Reshaping a nanobody against Csm2

The target is the CRISPR system protein Csm2 from Mycobacterium tuberculosis: MSVIQDDYVKQAEVIRGLPKKKNGFELTTTQLRVLLSLTAQLFDEAQQSANPTLPRQLKEKVQYLRVRFVYQSGREDAVKTFVRNAKLLEALEGIGDSRDGLLRFCRYMEALAAYKKYLDPKDK

The starting binder is a 124-residue nanobody: QVQLVETGGGLVQPGGSLRLSCTASGFTFSGYNMNWVRQAPGKGLEWLSGIFYGGGITSYADSVKGRFTISRDNAKNTLYLQMNSLQPDDTAVYFCARARPFYIFGDLDGLDYWGQGTQVTVSS

Folding the sequences together gives this model.
């Protein structure tokens, strides 16, 4: 709740501070796409749920999503820095069992991806 | 039913300008990233530009950057493409397309609904 602000699109400007290389960011669009694909499945499930409290199965998938983000961070230093600077692990933990919290996390991830592409349009 | 209808195509001389419009219905327009794509005679699809669902974040292919401007009016459910400095190789059918959530600008595989297209012909 407190980690992802109401204006999460403005919060996604944290991308500006990520490490740079010659013609863009060290974080690649391909690395970001991996995190997005992990997130997209949960977005669909959360939208289908009518309950403001996440079902146990979906809550467990959110907790597993955190593990997947830690794994990707361990593989790539650029991903680790991104996850830390955007406070993604904290944001995932702060979802708790809130449906709206999960949806906001997913939209924040989408805004981060859009902003990265805006600032680094040639990257794949 | 999701509907996207492009208008504004036509014949224009080299160096001229056109403004394309795409009117959307059957979905919450303001919740989706939107894109322009073109197909020149005998060629494959070329992604041109995308715009974030809230507006304000845009992306462009190198071939059109600086000449084309994407915009949207969420109150009118309408997407626009302002095309300036048109050249004969801009001759194509221009499509409006909706992006699935979590697809990055430039990823044609993420465009789930397409209009029928509008012809733009740049010729002396």
């Amino acid at each position: 709740m407190s980690v992802i602000q109401d204006d999460y699109v403005k919060q996604a400007e944290v991308i500006r501070g990520l490490p740079k290389k010659k013609n863009g960011f060290e974080l690649t669009t391909t690395q970001l796409r991996v995190l997005l694909s992990l997130t997209a499945q949960l977005f669909d499930e959360a939208q289908q749920s009518a309950n403001p409290t996440l079902p146990r199965q979906l809550k467990e998938k959110v907790q597993y999503l955190r593990v997947r983000f830690v794994y990707q961070s361990g593989r790539e230093d650029a991903v680790k820095t991104f996850v830390r600077n955007a406070k993604l692990l904290e944001a995932l933990e702060g979802i708790g069992d809130s449906r709206d919290g999960l949806l906001r996390f997913c939209r924040y991830m989408e805004a981060l991806a859009a902003y990265k592409k805006y600032l680094d349009p040639k990257d794949k | 039913q999701v509907q996207l209808v492009e208008t504004g195509g036509g014949l224009v001389q080299p160096g001229g300008s056109l403004r394309l419009s795409c009117t959307a219905s059957g979905f919450t327009f303001s919740g989706y990233n939107m894109n322009w794509v073109r197909q020149a005679p005998g060629k494959g699809l070329e992604w041109l530009s995308g715009i974030f669902y809230g507006g304000g974040i845009t992306s462009y292919a190198d071939s059109v950057k600086g000449r084309f401007t994407i915009s949207r009016d969420n109150a009118k459910n309408t997407l626009y493409l302002q095309m300036n400095s048109l050249q004969p190789d801009d001759t194509a059918v221009y499509f409006c397309a909706r992006a699935r959530p979590f697809y990055i600008f430039g990823d044609l595989d993420g465009l789930d609904y397409w209009g029928q297209g509008t012809q733009v012909t740049v010729s002396s």

The site is mostly helical. Csm2 offers a nonpolar patch around Leu36, Ala40, Phe43 and Cys106, another around Val9, Ala114, Tyr115 and Tyr118, and charged residues including Arg33, Arg107, Glu110 and Lys117. The nanobody's CDR3 loop covers the first patch and its CDR2 loop the second. Numbering runs sequentially along each chain and follows no antibody scheme.

Nothing here is measured: all structures and effects on binding are predicted. Each design is compared with the baseline, the best design so far, and every substitution is in the binder.

Problem: What is the net effect on binding of glycine in place of Tyr53?

Solution: No net effect is predicted, so the baseline stays. This CDR2 tyrosine hydrogen-bonds to target Tyr8 and rests against Arg107 and Glu110, whereas glycine makes no lasting contact. Binder Phe105 gains a contact with target Ala114, which may compensate, or the tyrosine may simply contribute little.

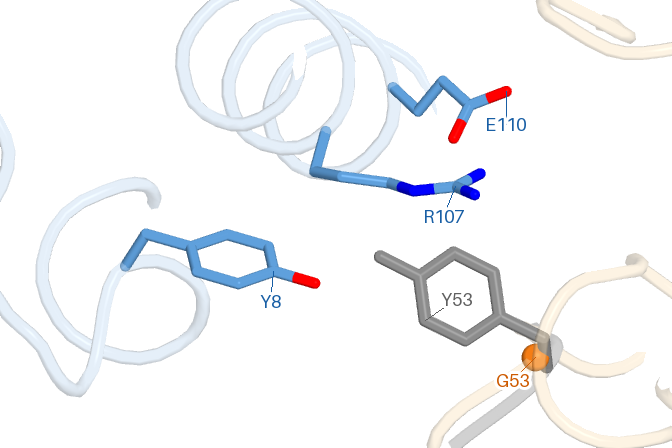
Glycine (orange) in place of Tyr53 (gray), with target Tyr8, Arg107 and Glu110 in blue. Here and below, any dashes link polar atoms that lie close in one sampled model; the discussion ignores those that don't recur across predictions.

Problem: Is the interaction likely to be reinforced by leucine in place of Phe102?

Solution: Yes, it is predicted to be reinforced, and this design becomes the baseline. In CDR3, leucine keeps the contacts with target Thr39, Ala40, Cys106 and Glu110, including a backbone hydrogen bond to Glu110. It gives up Leu36 and Phe43 but reaches Met109. A branched side chain may fit between these helices better than a flat ring.

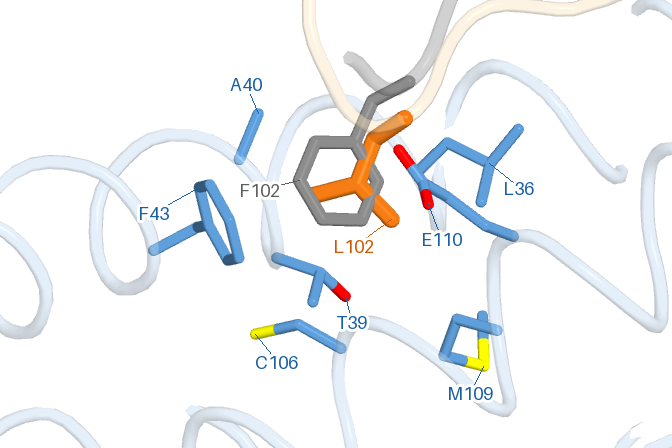
Leucine in place of Phe102, with target Leu36, Thr39, Ala40, Phe43, Cys106, Met109 and Glu110.

Problem: Does leucine in place of Gly54 weaken or strengthen binding?

Solution: It strengthens predicted binding and is carried forward. The CDR2 glycine has no persistent partner, and leucine only grazes target Tyr8 and Val9. A little extra nonpolar cover may help, though so light a touch hardly explains the gain.

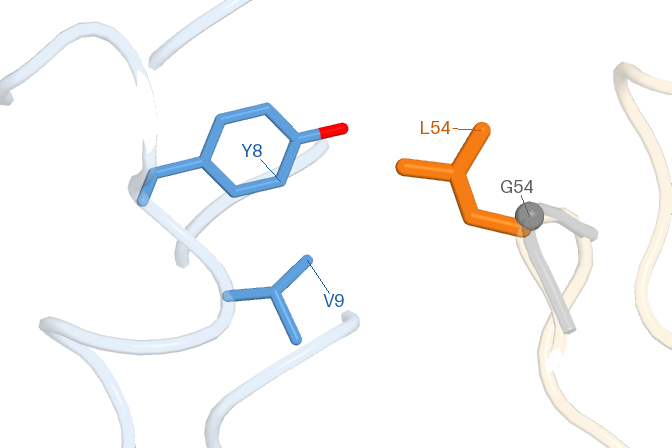
Leucine in place of Gly54, with target Tyr8 and Val9.

Problem: True or false: glutamine in place of Asp107 would cost the nanobody some binding.

Solution: False; predicted binding is retained, and the baseline stands. The CDR3 aspartate's salt bridge to target Arg33 gives way to a simple contact with the neutral glutamine, while binder Tyr53 settles against target Tyr8. The charge pair appears dispensable.

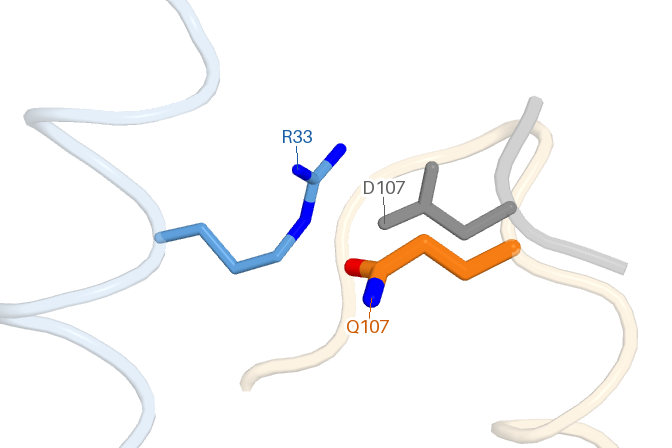
Glutamine in place of Asp107, with target Arg33.

Problem: Would tryptophan in place of Asp107 hurt how the binder sticks?

Solution: No real effect is expected, and Asp107 stays. The large ring lies against target Thr29 and Arg33, while binder Asp109 takes over the salt bridge to Arg33. These gains may balance the lost pairing.

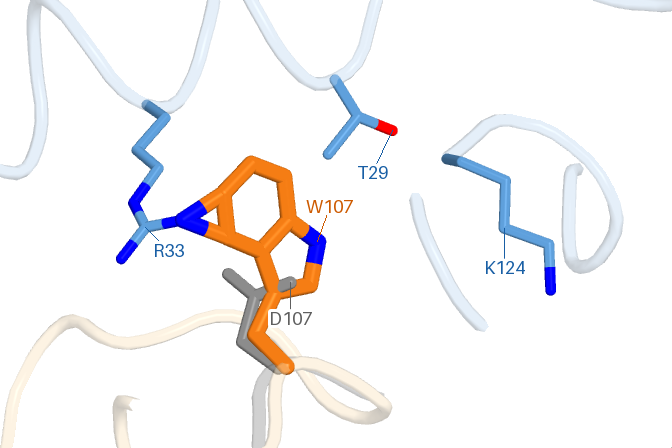
Tryptophan in place of Asp107, with target Thr29, Arg33 and Lys124.

Problem: What is the net effect of glutamate in place of Gly31?

Solution: Probably a net loss in predicted binding, so glycine remains. Either residue at this CDR1 position hydrogen-bonds through its backbone to target Arg107. Elsewhere, binder Asp62 and Asp107 lose their salt bridges to target Lys122 and Arg33, respectively, and binder Phe105 leaves target Lys117. Any cost may therefore arise indirectly, from a shift across the interface.

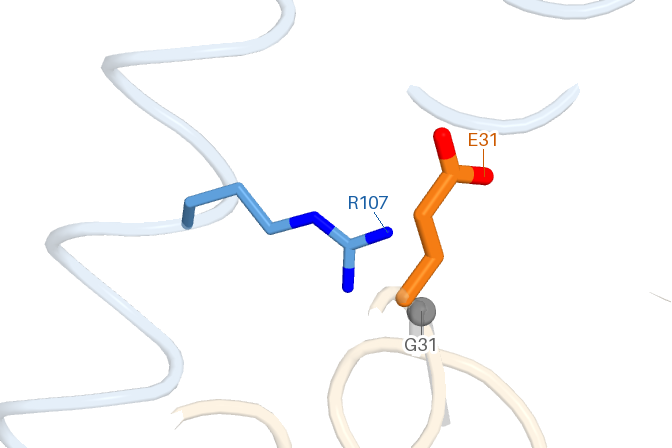
Glutamate in place of Gly31, with target Arg107.

Problem: Is isoleucine in place of Pro101 likely to reinforce the interaction?

Solution: No, the modelled interaction is left about as it is, and proline stays. Both side chains meet target Phe43 from CDR3. Binder Arg100 gains a salt bridge to target Asp44, while binder Asp62 and Asp107 lose theirs, perhaps an even trade.

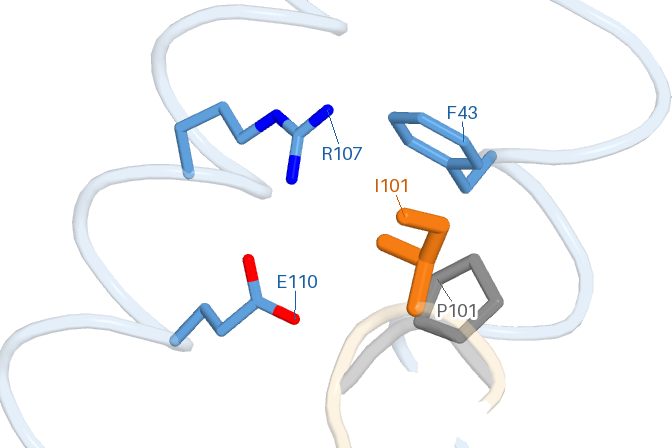
Isoleucine in place of Pro101, with target Phe43, Arg107 and Glu110.

Problem: With Leu54 and Leu102 now in the binder, does glycine in place of Tyr53 weaken or strengthen binding?

Solution: Neither; computed binding is steady, and the baseline holds. The hydrogen bond to target Tyr8 and the contact with Arg107 vanish, this time with nothing gained elsewhere. That suggests the tyrosine adds little despite looking well connected.

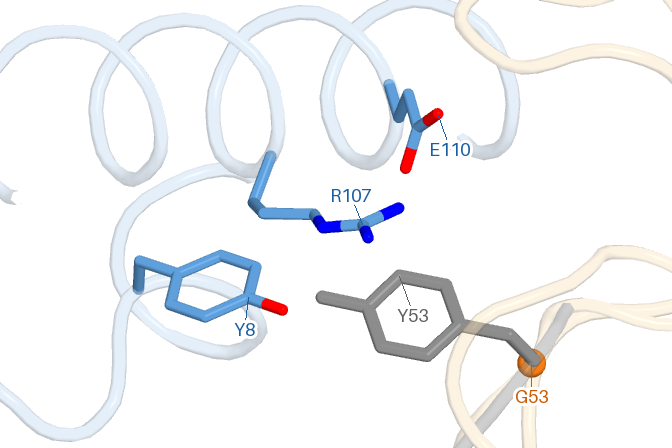
Glycine in place of Tyr53, with target Tyr8, Arg107 and Glu110.

Problem: True or false: leucine in place of Ile104 would cost some binding.

Solution: False; it gains predicted binding and joins the baseline. In CDR3, isoleucine touches target Thr29, Arg33 and Leu36. Leucine keeps the last two and reaches Ala113 and Lys117. The side chains are equal in size, so shape is the likely cause: branching farther from the backbone may help leucine span two helices.

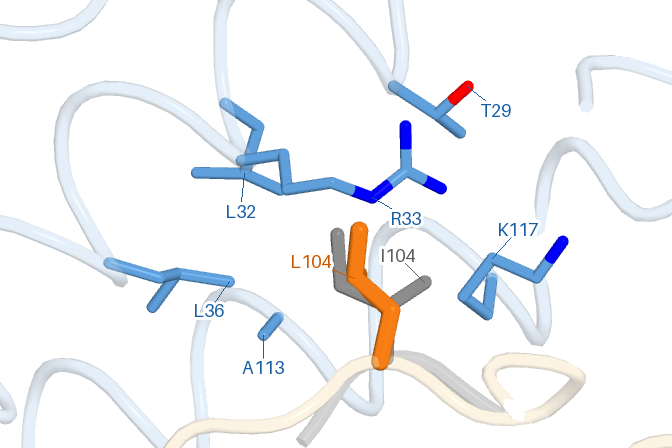
Leucine in place of Ile104, with target Thr29, Leu32, Arg33, Leu36, Ala113 and Lys117.

Problem: Would asparagine in place of Gly31 hurt the binder's grip?

Solution: No, it is predicted to make little difference, and glycine is kept. The hydrogen bond to target Arg107 persists because it uses the backbone, and the added amide finds no partner on Csm2.

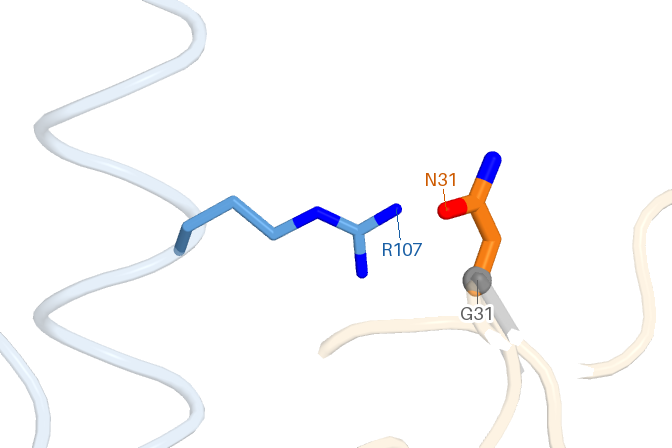
Asparagine in place of Gly31, with target Arg107.

Problem: What is the net effect of isoleucine in place of Leu54?

Solution: None is predicted, so leucine stays. Both isomers only brush target Tyr8 and Val9, which may be why branching matters little here. Binder Phe52 loses touch with target Val9, and binder Phe105 with target Lys117, at no evident cost.

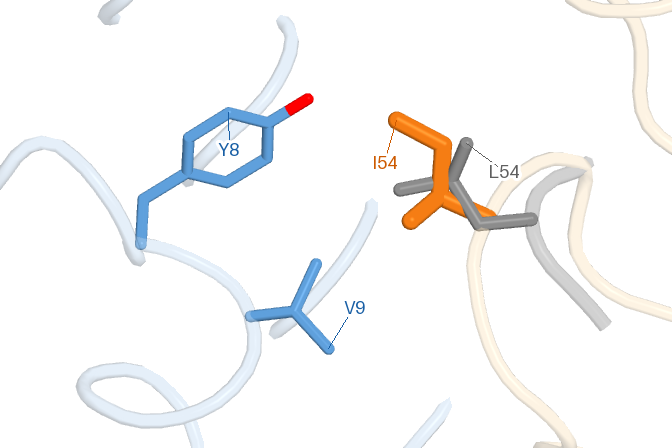
Isoleucine in place of Leu54, with target Tyr8 and Val9.

Problem: Is the interaction likely to be reinforced by leucine in place of Ala99?

Solution: Yes, the prediction is a stronger interaction, making this the new baseline. Neither residue at this CDR3 position holds a contact with Csm2, so contacts do not explain the result. The larger side chain might support the loop from within, but that is conjecture.

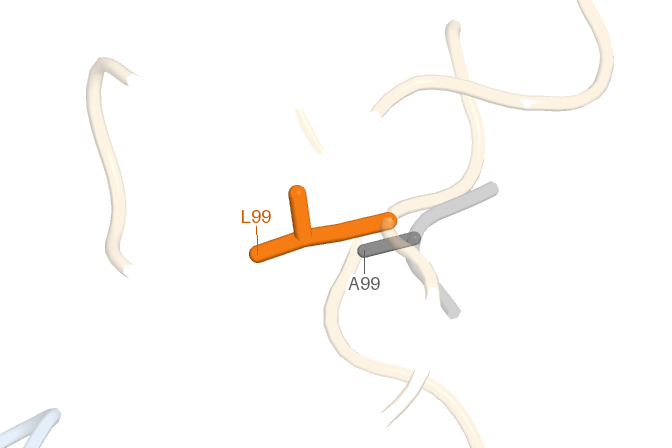
Leucine in place of Ala99, with no target residue near enough to show.

Problem: Does glycine in place of Asp109 weaken or strengthen binding?

Solution: Neither; modelled binding holds level, and aspartate remains. This CDR3 position has no stable target contact before or after. Binder Tyr53 gains packing against target Tyr8, while binder Leu104 loses a contact with target Thr29 that is present in the current baseline.

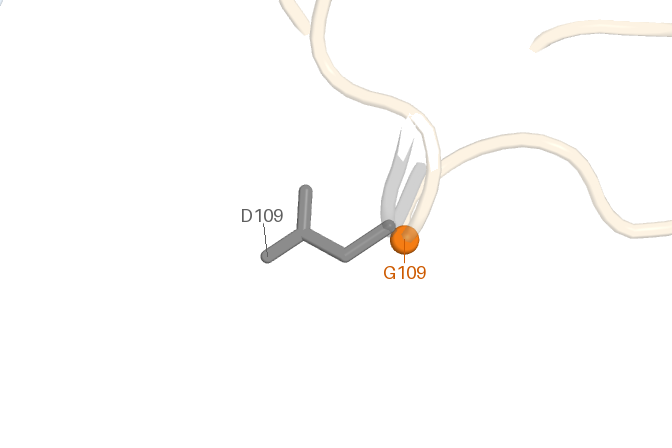
Glycine in place of Asp109, with no target residue near enough to show.

Problem: True or false: aspartate in place of Gly31 would cost some binding.

Solution: False; binding is expected to be retained, and the baseline is unchanged. The backbone bond to target Arg107 survives, and binder Ser59 and Asp62 come against target Lys117 and Lys122, respectively. Since aspartate is tolerated, negative charge alone is unlikely to explain glutamate's probable cost.

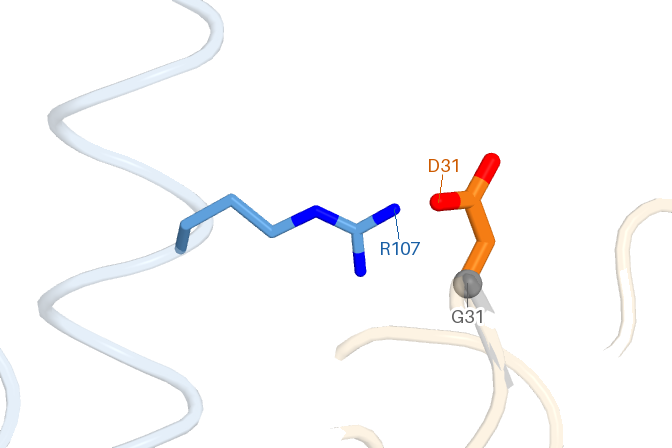
Aspartate in place of Gly31, with target Arg107.

The best design overall has leucine in place of each of Gly54, Ala99, Phe102 and Ile104. It is predicted to bind far better than the start, and its interface is modelled with confidence.

Its sequence is: QVQLVETGGGLVQPGGSLRLSCTASGFTFSGYNMNWVRQAPGKGLEWLSGIFYLGGITSYADSVKGRFTISRDNAKNTLYLQMNSLQPDDTAVYFCARLRPLYLFGDLDGLDYWGQGTQVTVSS

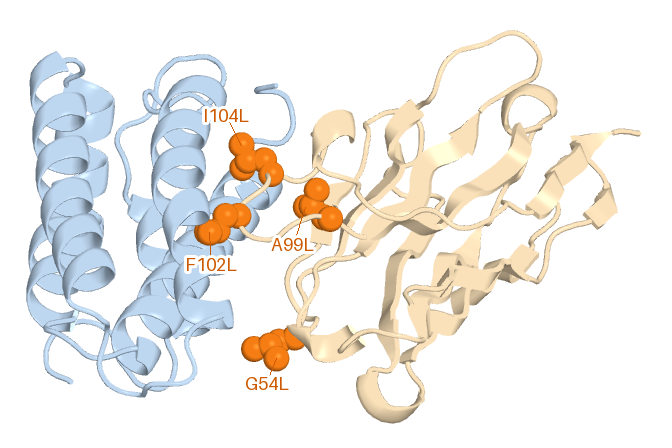
The final complex, with Csm2 in pale blue, the nanobody in pale orange and the substituted side chains as orange spheres.

The predictions favor nonpolar side chains shaped to fit the Csm2 helices. Binder Leu102 sits among target Thr39, Ala40, Phe43, Cys106 and Met109, with a backbone hydrogen bond to Glu110. Binder Leu104 reaches from target Thr29, Arg33 and Leu36 across to Ala113 and Lys117. Away from this core, the predictions favor leucine or isoleucine at binder position 54 and leucine at 99, for less clear reasons.

Binder Phe52, Ile57 and Phe105 cover the surface around target Ala114, although no design tests alternatives to them. Proline or isoleucine serves at binder position 101, against target Phe43. The side-chain hydrogen bond of binder Tyr53 and the salt bridge of Asp107 appear replaceable. For predicted binding, avoid returning to phenylalanine at 102 or isoleucine at 104, and probably avoid glutamate at 31, where the backbone makes the contact and glycine is enough.